# Fitting a nanobody to a phosphopantetheine-binding protein

How does a binder cover greasy side chains when charged ones lie beside them? Burying hydrocarbon is favorable, but a carboxylate stripped of water needs a new partner. This site, on a phosphopantetheine-binding protein from Actinomycetes, poses that problem by mixing leucines with acidic residues on a largely helical surface.

The target, possibly one domain of the protein: MPRRITTGHARELVRDALLKAMPGADLDSVDEGENIRDALELDSLDFLTFVEQLGDAAGVRIDEDDYDQLTTIKSSVEYLTRLP

The starting nanobody: EVQLVESGGGVVQPGGSLRLSCAASGFTYSIDLSHWVRQAPGKGPEWVSSILWPLDLRLYADSVKGRFTISRDNSKNTLYLQMNSLRPEDTALYYCARTTPSLARLFISGIGLDYSSQGTLVTVSS

Predicted starting complex, target first:
Amino acid sequence: MPRRITTGHARELVRDALLKAMPGADLDSVDEGENIRDALELDSLDFLTFVEQLGDAAGVRIDEDDYDQLTTIKSSVEYLTRLP
Amino acid sequence: EVQLVESGGGVVQPGGSLRLSCAASGFTYSIDLSHWVRQAPGKGPEWVSSILWPLDLRLYADSVKGRFTISRDNSKNTLYLQMNSLRPEDTALYYCARTTPSLARLFISGIGLDYSSQGTLVTVSS
Repeated sequence: MPRRITTGHARELVRDALLKAMPGADLDSVDEGENIRDALELDSLDFLTFVEQLGDAAGVRIDEDDYDQLTTIKSSVEYLTRLP
Repeated sequence: EVQLVESGGGVVQPGGSLRLSCAASGFTYSIDLSHWVRQAPGKGPEWVSSILWPLDLRLYADSVKGRFTISRDNSKNTLYLQMNSLRPEDTALYYCARTTPSLARLFISGIGLDYSSQGTLVTVSS
């Protein structure tokens, strides 16, 4: 049976991927419901780096149609916890 | 292994147009970004243009803005460069590359611009 990513582990993966996309980011100042691209001033390449790192960490390819689910820390965590 | 094959080069007069193609086959990165790079005779490589698919964001070197258009046909796994209003200084070997997002910023900044393909030669002269 595939192992489901827990909420706690998903949060760690999301935060780690954000730090790889933007080293030195202050993630503690970002509310989990806040838009991460605005809060961290990510450009398009930073965002694609985040998606790359997140997919690699979770062992999946993140479909382009799912990118709108990766706009906040909270929604990104929920996305990972729903993976089969 | 990813294989990149460029085509469409040739000899053209100043003011002319050419359309370059880059066919890709084999494995690629989970997210890939596509680039055109050129190397004029006796000079180092120069980044020309990138397309940041899937966001369909296109970037150009200042020297080619308004004259060159990058595009991509994902159904054919093919990258294009439409070159209009060509100038003698556009004479170069043109080659394509694909990178991950993490490597693309270095590439656009002019770092790591080695090529692994034969490229396609563009000569702009009378």

Every structure and effect on binding here is a computed prediction, presumably a fair guess, and none is measured. Numbering runs sequentially along each chain, without an antibody scheme. Each round makes substitutions in the binder, starting from the best design so far, and is judged against that design.

## Round 1: P54A, T100L, G112S

Q: Binder P54 rests against target E64 and Y67, T100 grazes target E52, and G112 has no steady contact. What do alanine, leucine and serine bring?

A: A large predicted loss, with no convincing placement of the binder. Replacing proline and glycine may alter the backbone's shape, but no single cause stands out.

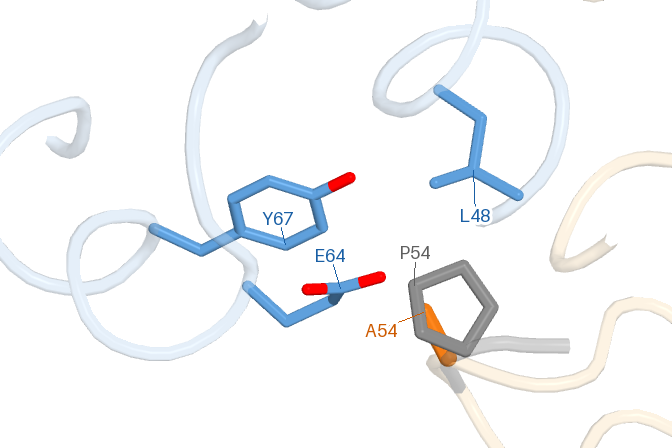
P54A beside target L48, E64 and Y67, with the old side chain gray, the new one orange and the target's residues blue. In every panel, a dashed line is a polar contact in that particular model; the description keeps to bonds found in a majority of the models.

## Round 2: S30G, T100R, R105M

Q: Binder S30 and T100 skim target R61 and E52, respectively. R105 forms salt bridges with target D43 and D46 and leans on L45. What follows when all three change?

A: The substitutions are predicted to destabilize the complex greatly, and its arrangement becomes uncertain. Methionine cannot form salt bridges, a plausible contributor.

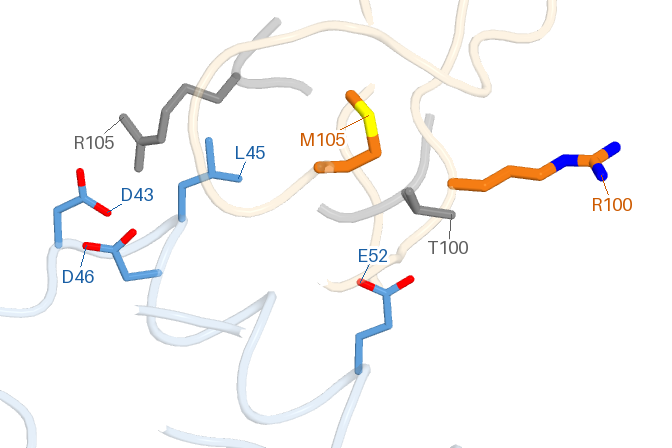
R105M and T100R with target D43, L45, D46 and E52.

## Round 3: P54L, P101S, R105L

Q: Binder P101 lies against target L48, T49 and E52. How does serine fare there, with leucines replacing P54, beside target E64 and Y67, and the salt-bridging R105?

A: The predicted loss is large, and no reliable pose emerges. Removing two prolines may loosen the loops just as the charge pairing disappears.

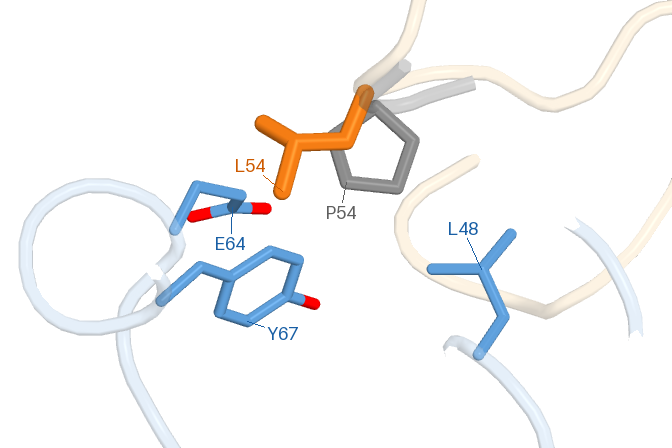
P54L near target L48, E64 and Y67.

## Round 4: L52R, P54A, A104R

Q: Binder L52 and A104 both touch target L45. What if they become arginines while P54, against target E64 and Y67, becomes alanine?

A: A large loss is predicted, without a trustworthy pose. Two long, charged side chains probably make poor neighbors for a leucine, even on an acidic surface.

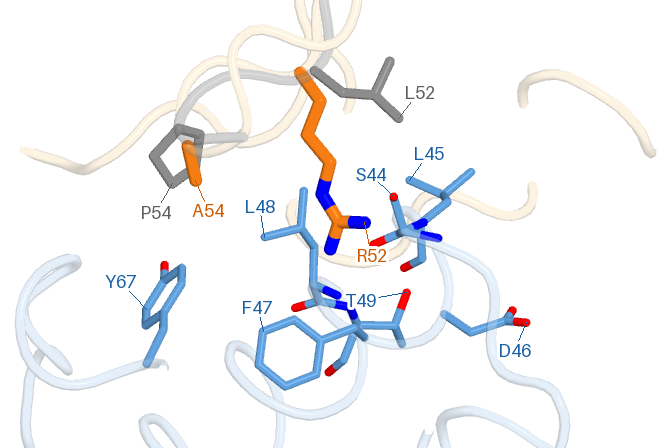
L52R and P54A with target S44, L45, D46, F47, L48, T49 and Y67.

## Round 5: L52A, P54A, T100L

Q: Binder L52 touches target L45, P54 meets target E64 and Y67, and T100 grazes target E52. What comes of two alanines and a leucine?

A: A large predicted gain, and all three substitutions carry forward. A52 only brushes target L48, A54 still meets target E64, and L100 rests on target E52. Binder L33 and L57 now reach target L45, with L57 also touching S44.

Round 1 shares two of these substitutions, so the difference lies in adding L52A, retaining G112, or both. A smaller residue at 52 may let its neighbors settle closer.

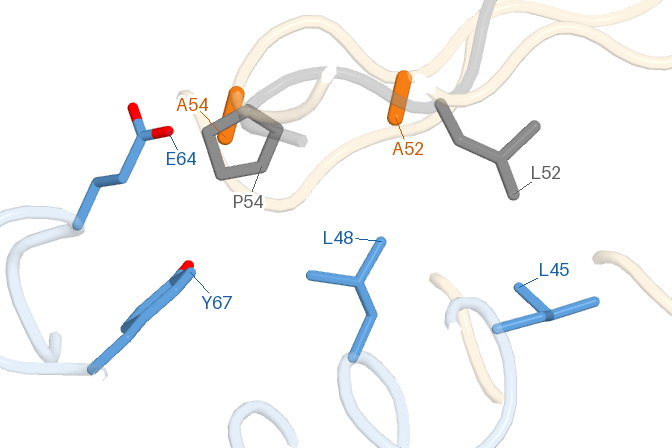
P54A and L52A beside target L45, L48, E64 and Y67.

## Round 6: L33Q, A52K, S102D

Q: Binder L33 contacts target L45, A52 brushes target L48, and S102 hydrogen-bonds to target E52 through backbone and side chain. How do glutamine, lysine and aspartate compare?

A: They are predicted to destabilize the complex severely, leaving the pose unresolved. Aspartate may repel target E52, while the other two bring polar groups toward leucines.

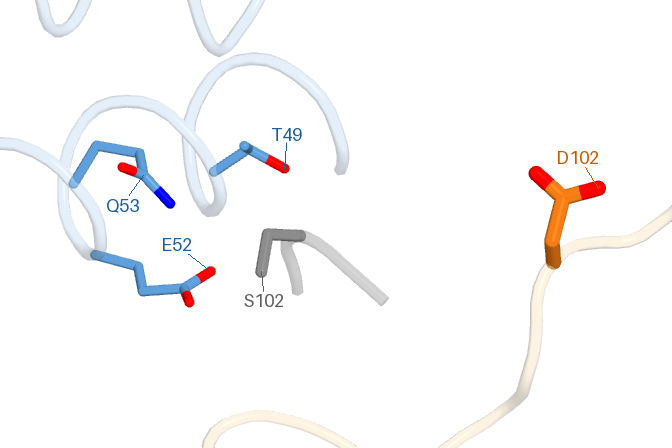
S102D near target T49, E52 and Q53.

## Round 7: Y29D, P101Q, R105K

Q: Binder Y29 leans on target R61, P101 covers target L48, T49 and E52, and R105 pairs with target D43 and D46. What do these replacements do?

A: They bring a large predicted loss and no dependable pose. Lysine keeps the charge but lacks arginine's broad hydrogen-bonding head, though either accompanying substitution could be responsible.

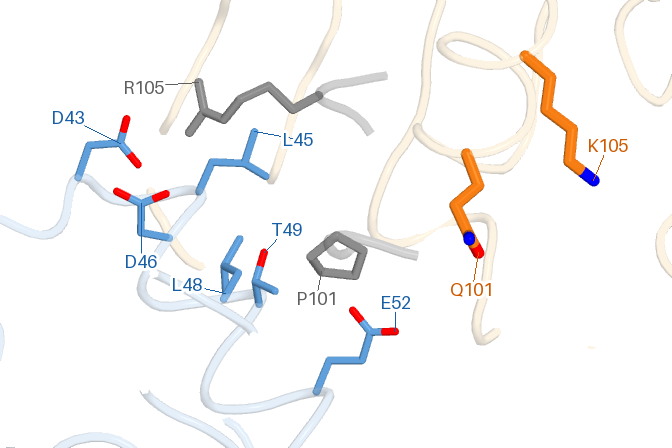
P101Q and R105K with target D43, L45, D46, L48, T49 and E52.

## Round 8: I31Y, A54S, L100S

Q: Binder I31 sits against target L48 and V51, A54 against target E64, and L100 against target E52. What if each position carries a hydroxyl?

A: The result is a predicted loss. Y31 touches target L48 and E52 and makes a backbone hydrogen bond to Y67. S54 stays on target E64, S100 hydrogen-bonds to target E52, and binder S30 picks up target E64 and Y67. The added bonds may not repay the lost packing against target V51.

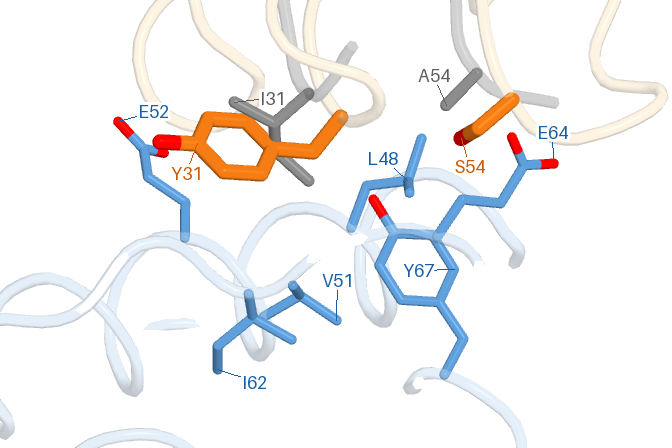
I31Y and A54S among target L48, V51, E52, I62, E64 and Y67.

## Round 9: Y29Q, P101A, S102N

Q: Binder Y29 contacts target R61, P101 meets target L48, T49 and E52, and S102 bonds to that same glutamate. How do glutamine, alanine and asparagine serve?

A: Strong destabilization is predicted, and the binder finds no clear position. Proline's ring may supply shape and packing that alanine cannot, although its role is not isolated.

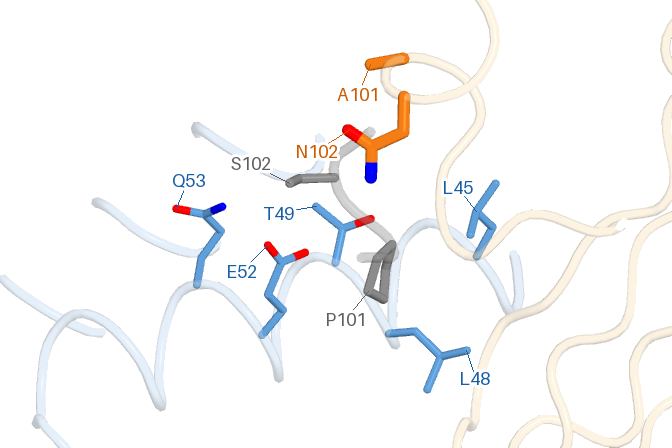
P101A and S102N with target L45, L48, T49, E52 and Q53.

## Round 10: A54G, L55I, L100I

Q: Binder A54 touches target E64, L55 touches target L48 and Y67, and L100 touches target E52. What happens with one methyl removed and two branches moved?

A: This is predicted to stabilize the complex and becomes the best design so far. Both isoleucines keep their predecessors' partners, G54 only skims target E64, and binder S30 gains a hydrogen bond to that glutamate. Glycine and the altered branching may let the loops adjust.

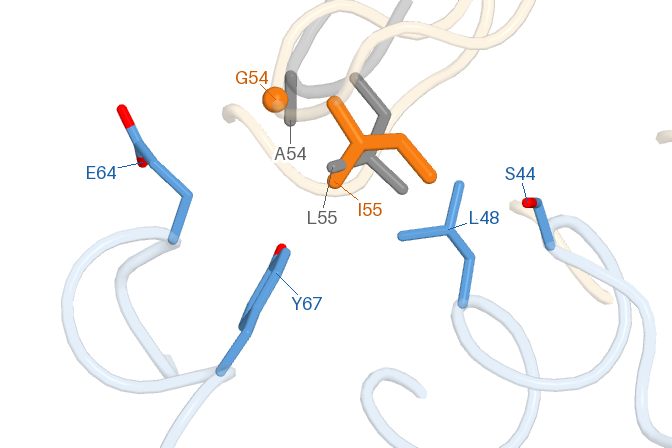
L55I and A54G beside target S44, L48, E64 and Y67.

## Round 11: F27W, S30K, G54H

Q: Binder F27 rests on target R61, while S30 bonds to target E64 and G54 skims it. What do larger side chains bring?

A: A predicted loss. H54 contacts target E64, but W27 and K30 have no lasting partners, and binder Y29 loses its hydrogen bond to the backbone of target I62. One added contact probably cannot offset these losses.

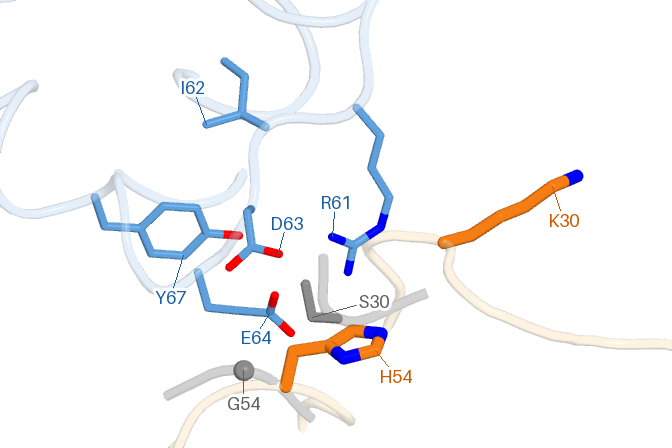
G54H and S30K near target R61, I62, D63, E64 and Y67.

## Round 12: L33S, L57K, R105K

Q: Binder L33, L57 and R105 all touch target L45, with L57 also reaching target S44 and R105 the two aspartates. How do serine and two lysines fare?

A: The predicted loss is large, with no credible pose. A likely explanation is that target L45 loses much of its nonpolar cover.

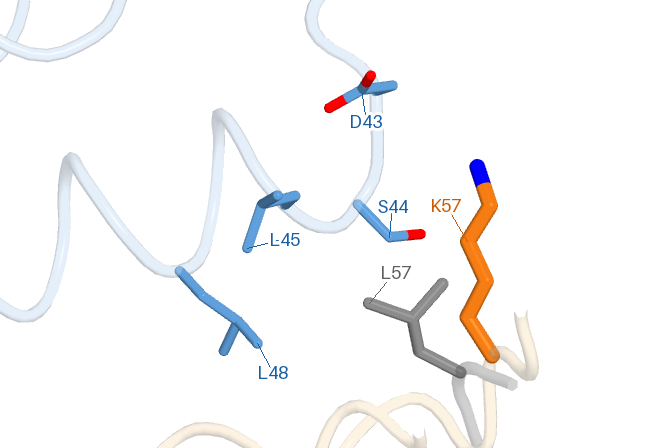
L57K with target D43, S44, L45 and L48.

## Round 13: S30Y, P101M, R105M

Q: Binder S30 bonds to target E64, P101 lies on target L48, T49 and E52, and R105 bridges target D43 and D46. What about tyrosine and two methionines?

A: Together they are predicted to destabilize the complex sharply, leaving its geometry in doubt. Lost salt bridges and a less constrained loop could both contribute.

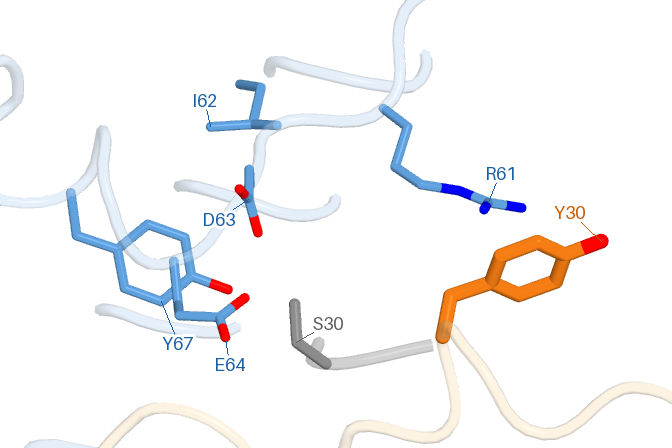
S30Y beside target R61, I62, D63, E64 and Y67.

## Round 14: F27I, I100T, S102H

Q: Binder F27 contacts target R61, while I100 presses on target E52 and S102 hydrogen-bonds to it. What changes with isoleucine, threonine and histidine?

A: A predicted gain makes this the best design so far. T100 and H102 each pack against and hydrogen-bond to target E52, plausibly satisfying both its carbon stem and its charged tip. I27 has no steady partner, binder Y29 shifts its hydrogen bond from target I62 to R61, and binder A104 leaves target L45.

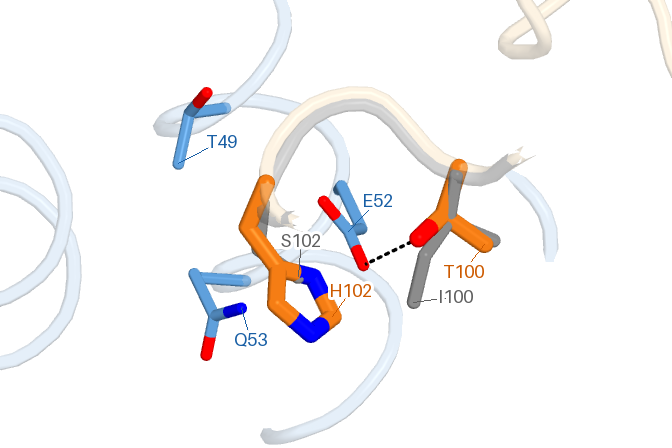
S102H and I100T with target T49, E52 and Q53.

## Round 15: Y29F, G54A, I55L

Q: Binder Y29 touches and hydrogen-bonds to target R61, G54 grazes target E64 and Y67, and I55 meets target L48 and Y67. What do close chemical relatives do?

A: They produce a large predicted loss. F29 touches target R61 without bonding, and A54 meets target L48. L55 contacts target S44 and L48 and makes a backbone bond to E64, which binder S30 releases. Losing the hydrogen bonds from 29 and 30 may outweigh the additions.

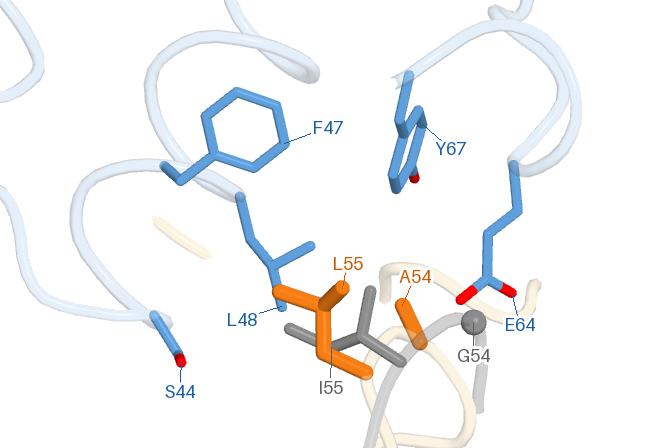
I55L and G54A among target S44, F47, L48, E64 and Y67.

## Round 16: G54L, L57Y, I108L

Q: Binder G54 grazes target E64 and Y67, L57 covers target S44 and L45, and I108 brushes that leucine. How does this bulkier set perform?

A: Marked destabilization is predicted. L54 lies against target E64 and Y67, while Y57 and L108 keep the old partners. Binder I55 trades target Y67 for S44, and Y29 loses its bond to target R61. Added bulk may displace neighbors, though the contacts hardly explain so large an effect.

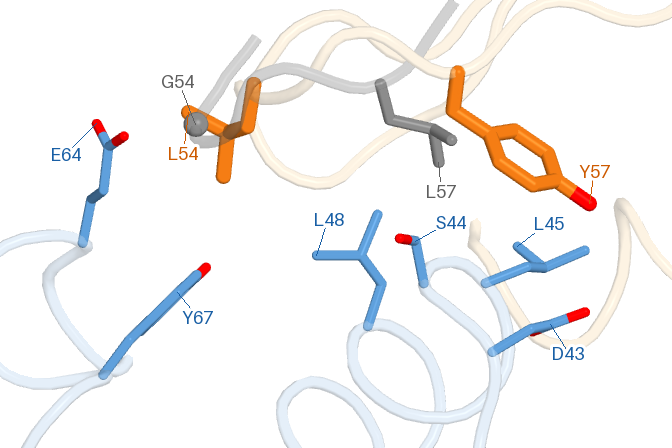
L57Y and G54L with target D43, S44, L45, L48, E64 and Y67.

## Round 17: Y29K, T100Y, H102R

Q: Binder Y29 bonds to target R61, and T100 and H102 bond to target E52. What follows from lysine, tyrosine and arginine?

A: A large predicted loss. R102 forms a salt bridge with target E52, but Y100 only packs there, and K29 has no stable contact. Repulsion from target R61 and the missing hydrogen bonds may overwhelm the new charge pair.

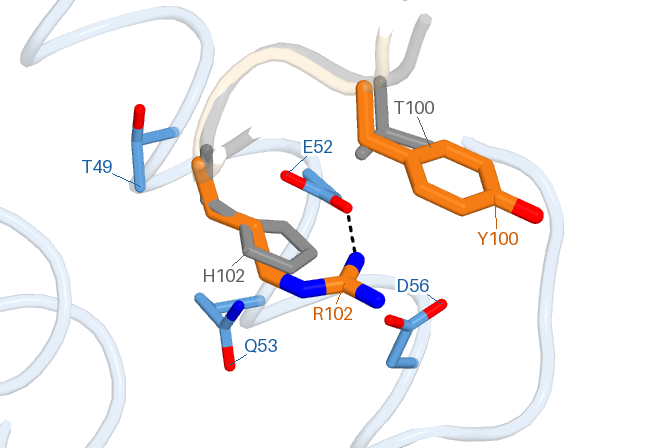
H102R and T100Y near target T49, E52, Q53 and D56.

## Round 18: G54Y, L57S, P101H

Q: Binder G54 skims target E64 and Y67, L57 meets target S44 and L45, and P101 contacts target L48, T49 and E52. What do two aromatic rings and a serine offer?

A: They are predicted to destabilize the complex heavily, and no pose is well supported. The rings may crowd the interface, while serine offers target L45 little cover.

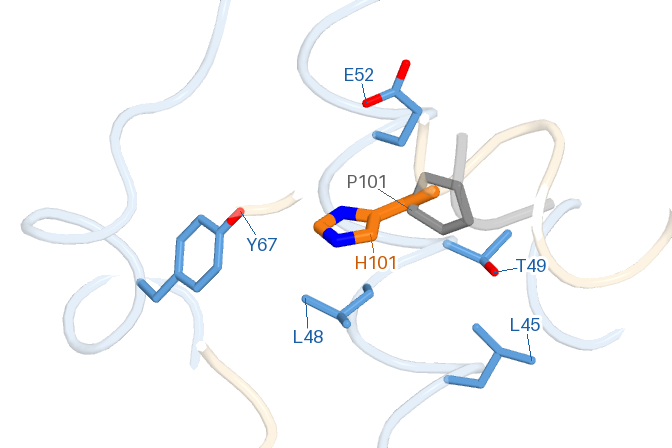
P101H with target L45, L48, T49, E52 and Y67.

## Round 19: Y29W, S30T, I108L

Q: Binder Y29 and S30 hydrogen-bond to target R61 and E64, respectively, and I108 brushes target L45. What if each changes within its chemical family?

A: The outcome is a large predicted loss. W29 scarcely reaches target R61, and T30 and L108 lack steady contacts. Binder A104 regains target L45, but T100 loses its bond to target E52. These hydrogen bonds probably depend on precise geometry.

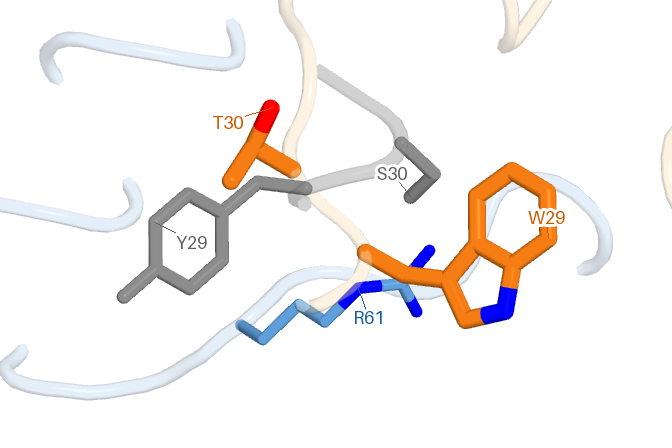
S30T and Y29W beside target R61.

## What this target wants from a binder

The best design overall comes from round 14 and includes the surviving substitutions of rounds 5 and 10. It shows a large predicted gain over the start, differing by F27I, L52A, P54G, L55I and S102H, with position 100 back at threonine. Its interface is predicted with confidence.

Its sequence: EVQLVESGGGVVQPGGSLRLSCAASGITYSIDLSHWVRQAPGKGPEWVSSIAWGIDLRLYADSVKGRFTISRDNSKNTLYLQMNSLRPEDTALYYCARTTPHLARLFISGIGLDYSSQGTLVTVSS

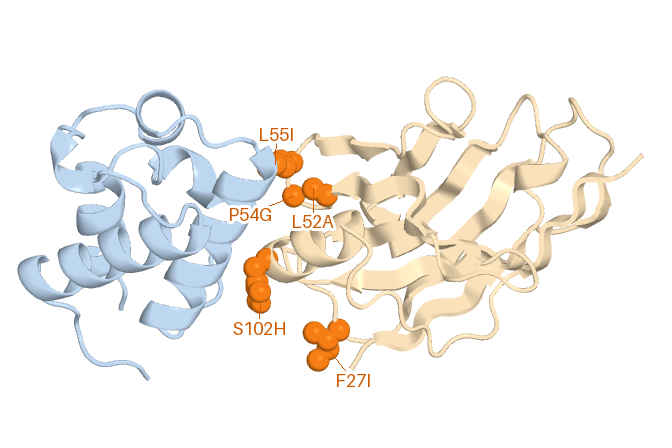
The whole final complex, with the target pale blue, the binder pale orange and side chains that differ from the start as orange spheres.

The predictions favor nonpolar cover for the target's leucines: binder L33 and L57 over target L45, and binder I31, I55 and P101 around target L48. Small residues at binder positions 52 and 54 appear to leave room for that fit.

Around this patch, they favor well-placed polar partners. Binder R105 pairs with target D43 and D46, binder T100 and H102 hold target E52, and binder Y29 and S30 hydrogen-bond to target R61 and E64.

They disfavor new charges facing the leucines, bulk at binder position 54, and replacement of binder Y29, S30, P101 or R105, even by similar residues. Because substitutions always come in groups, these preferences are inferences from recurring patterns.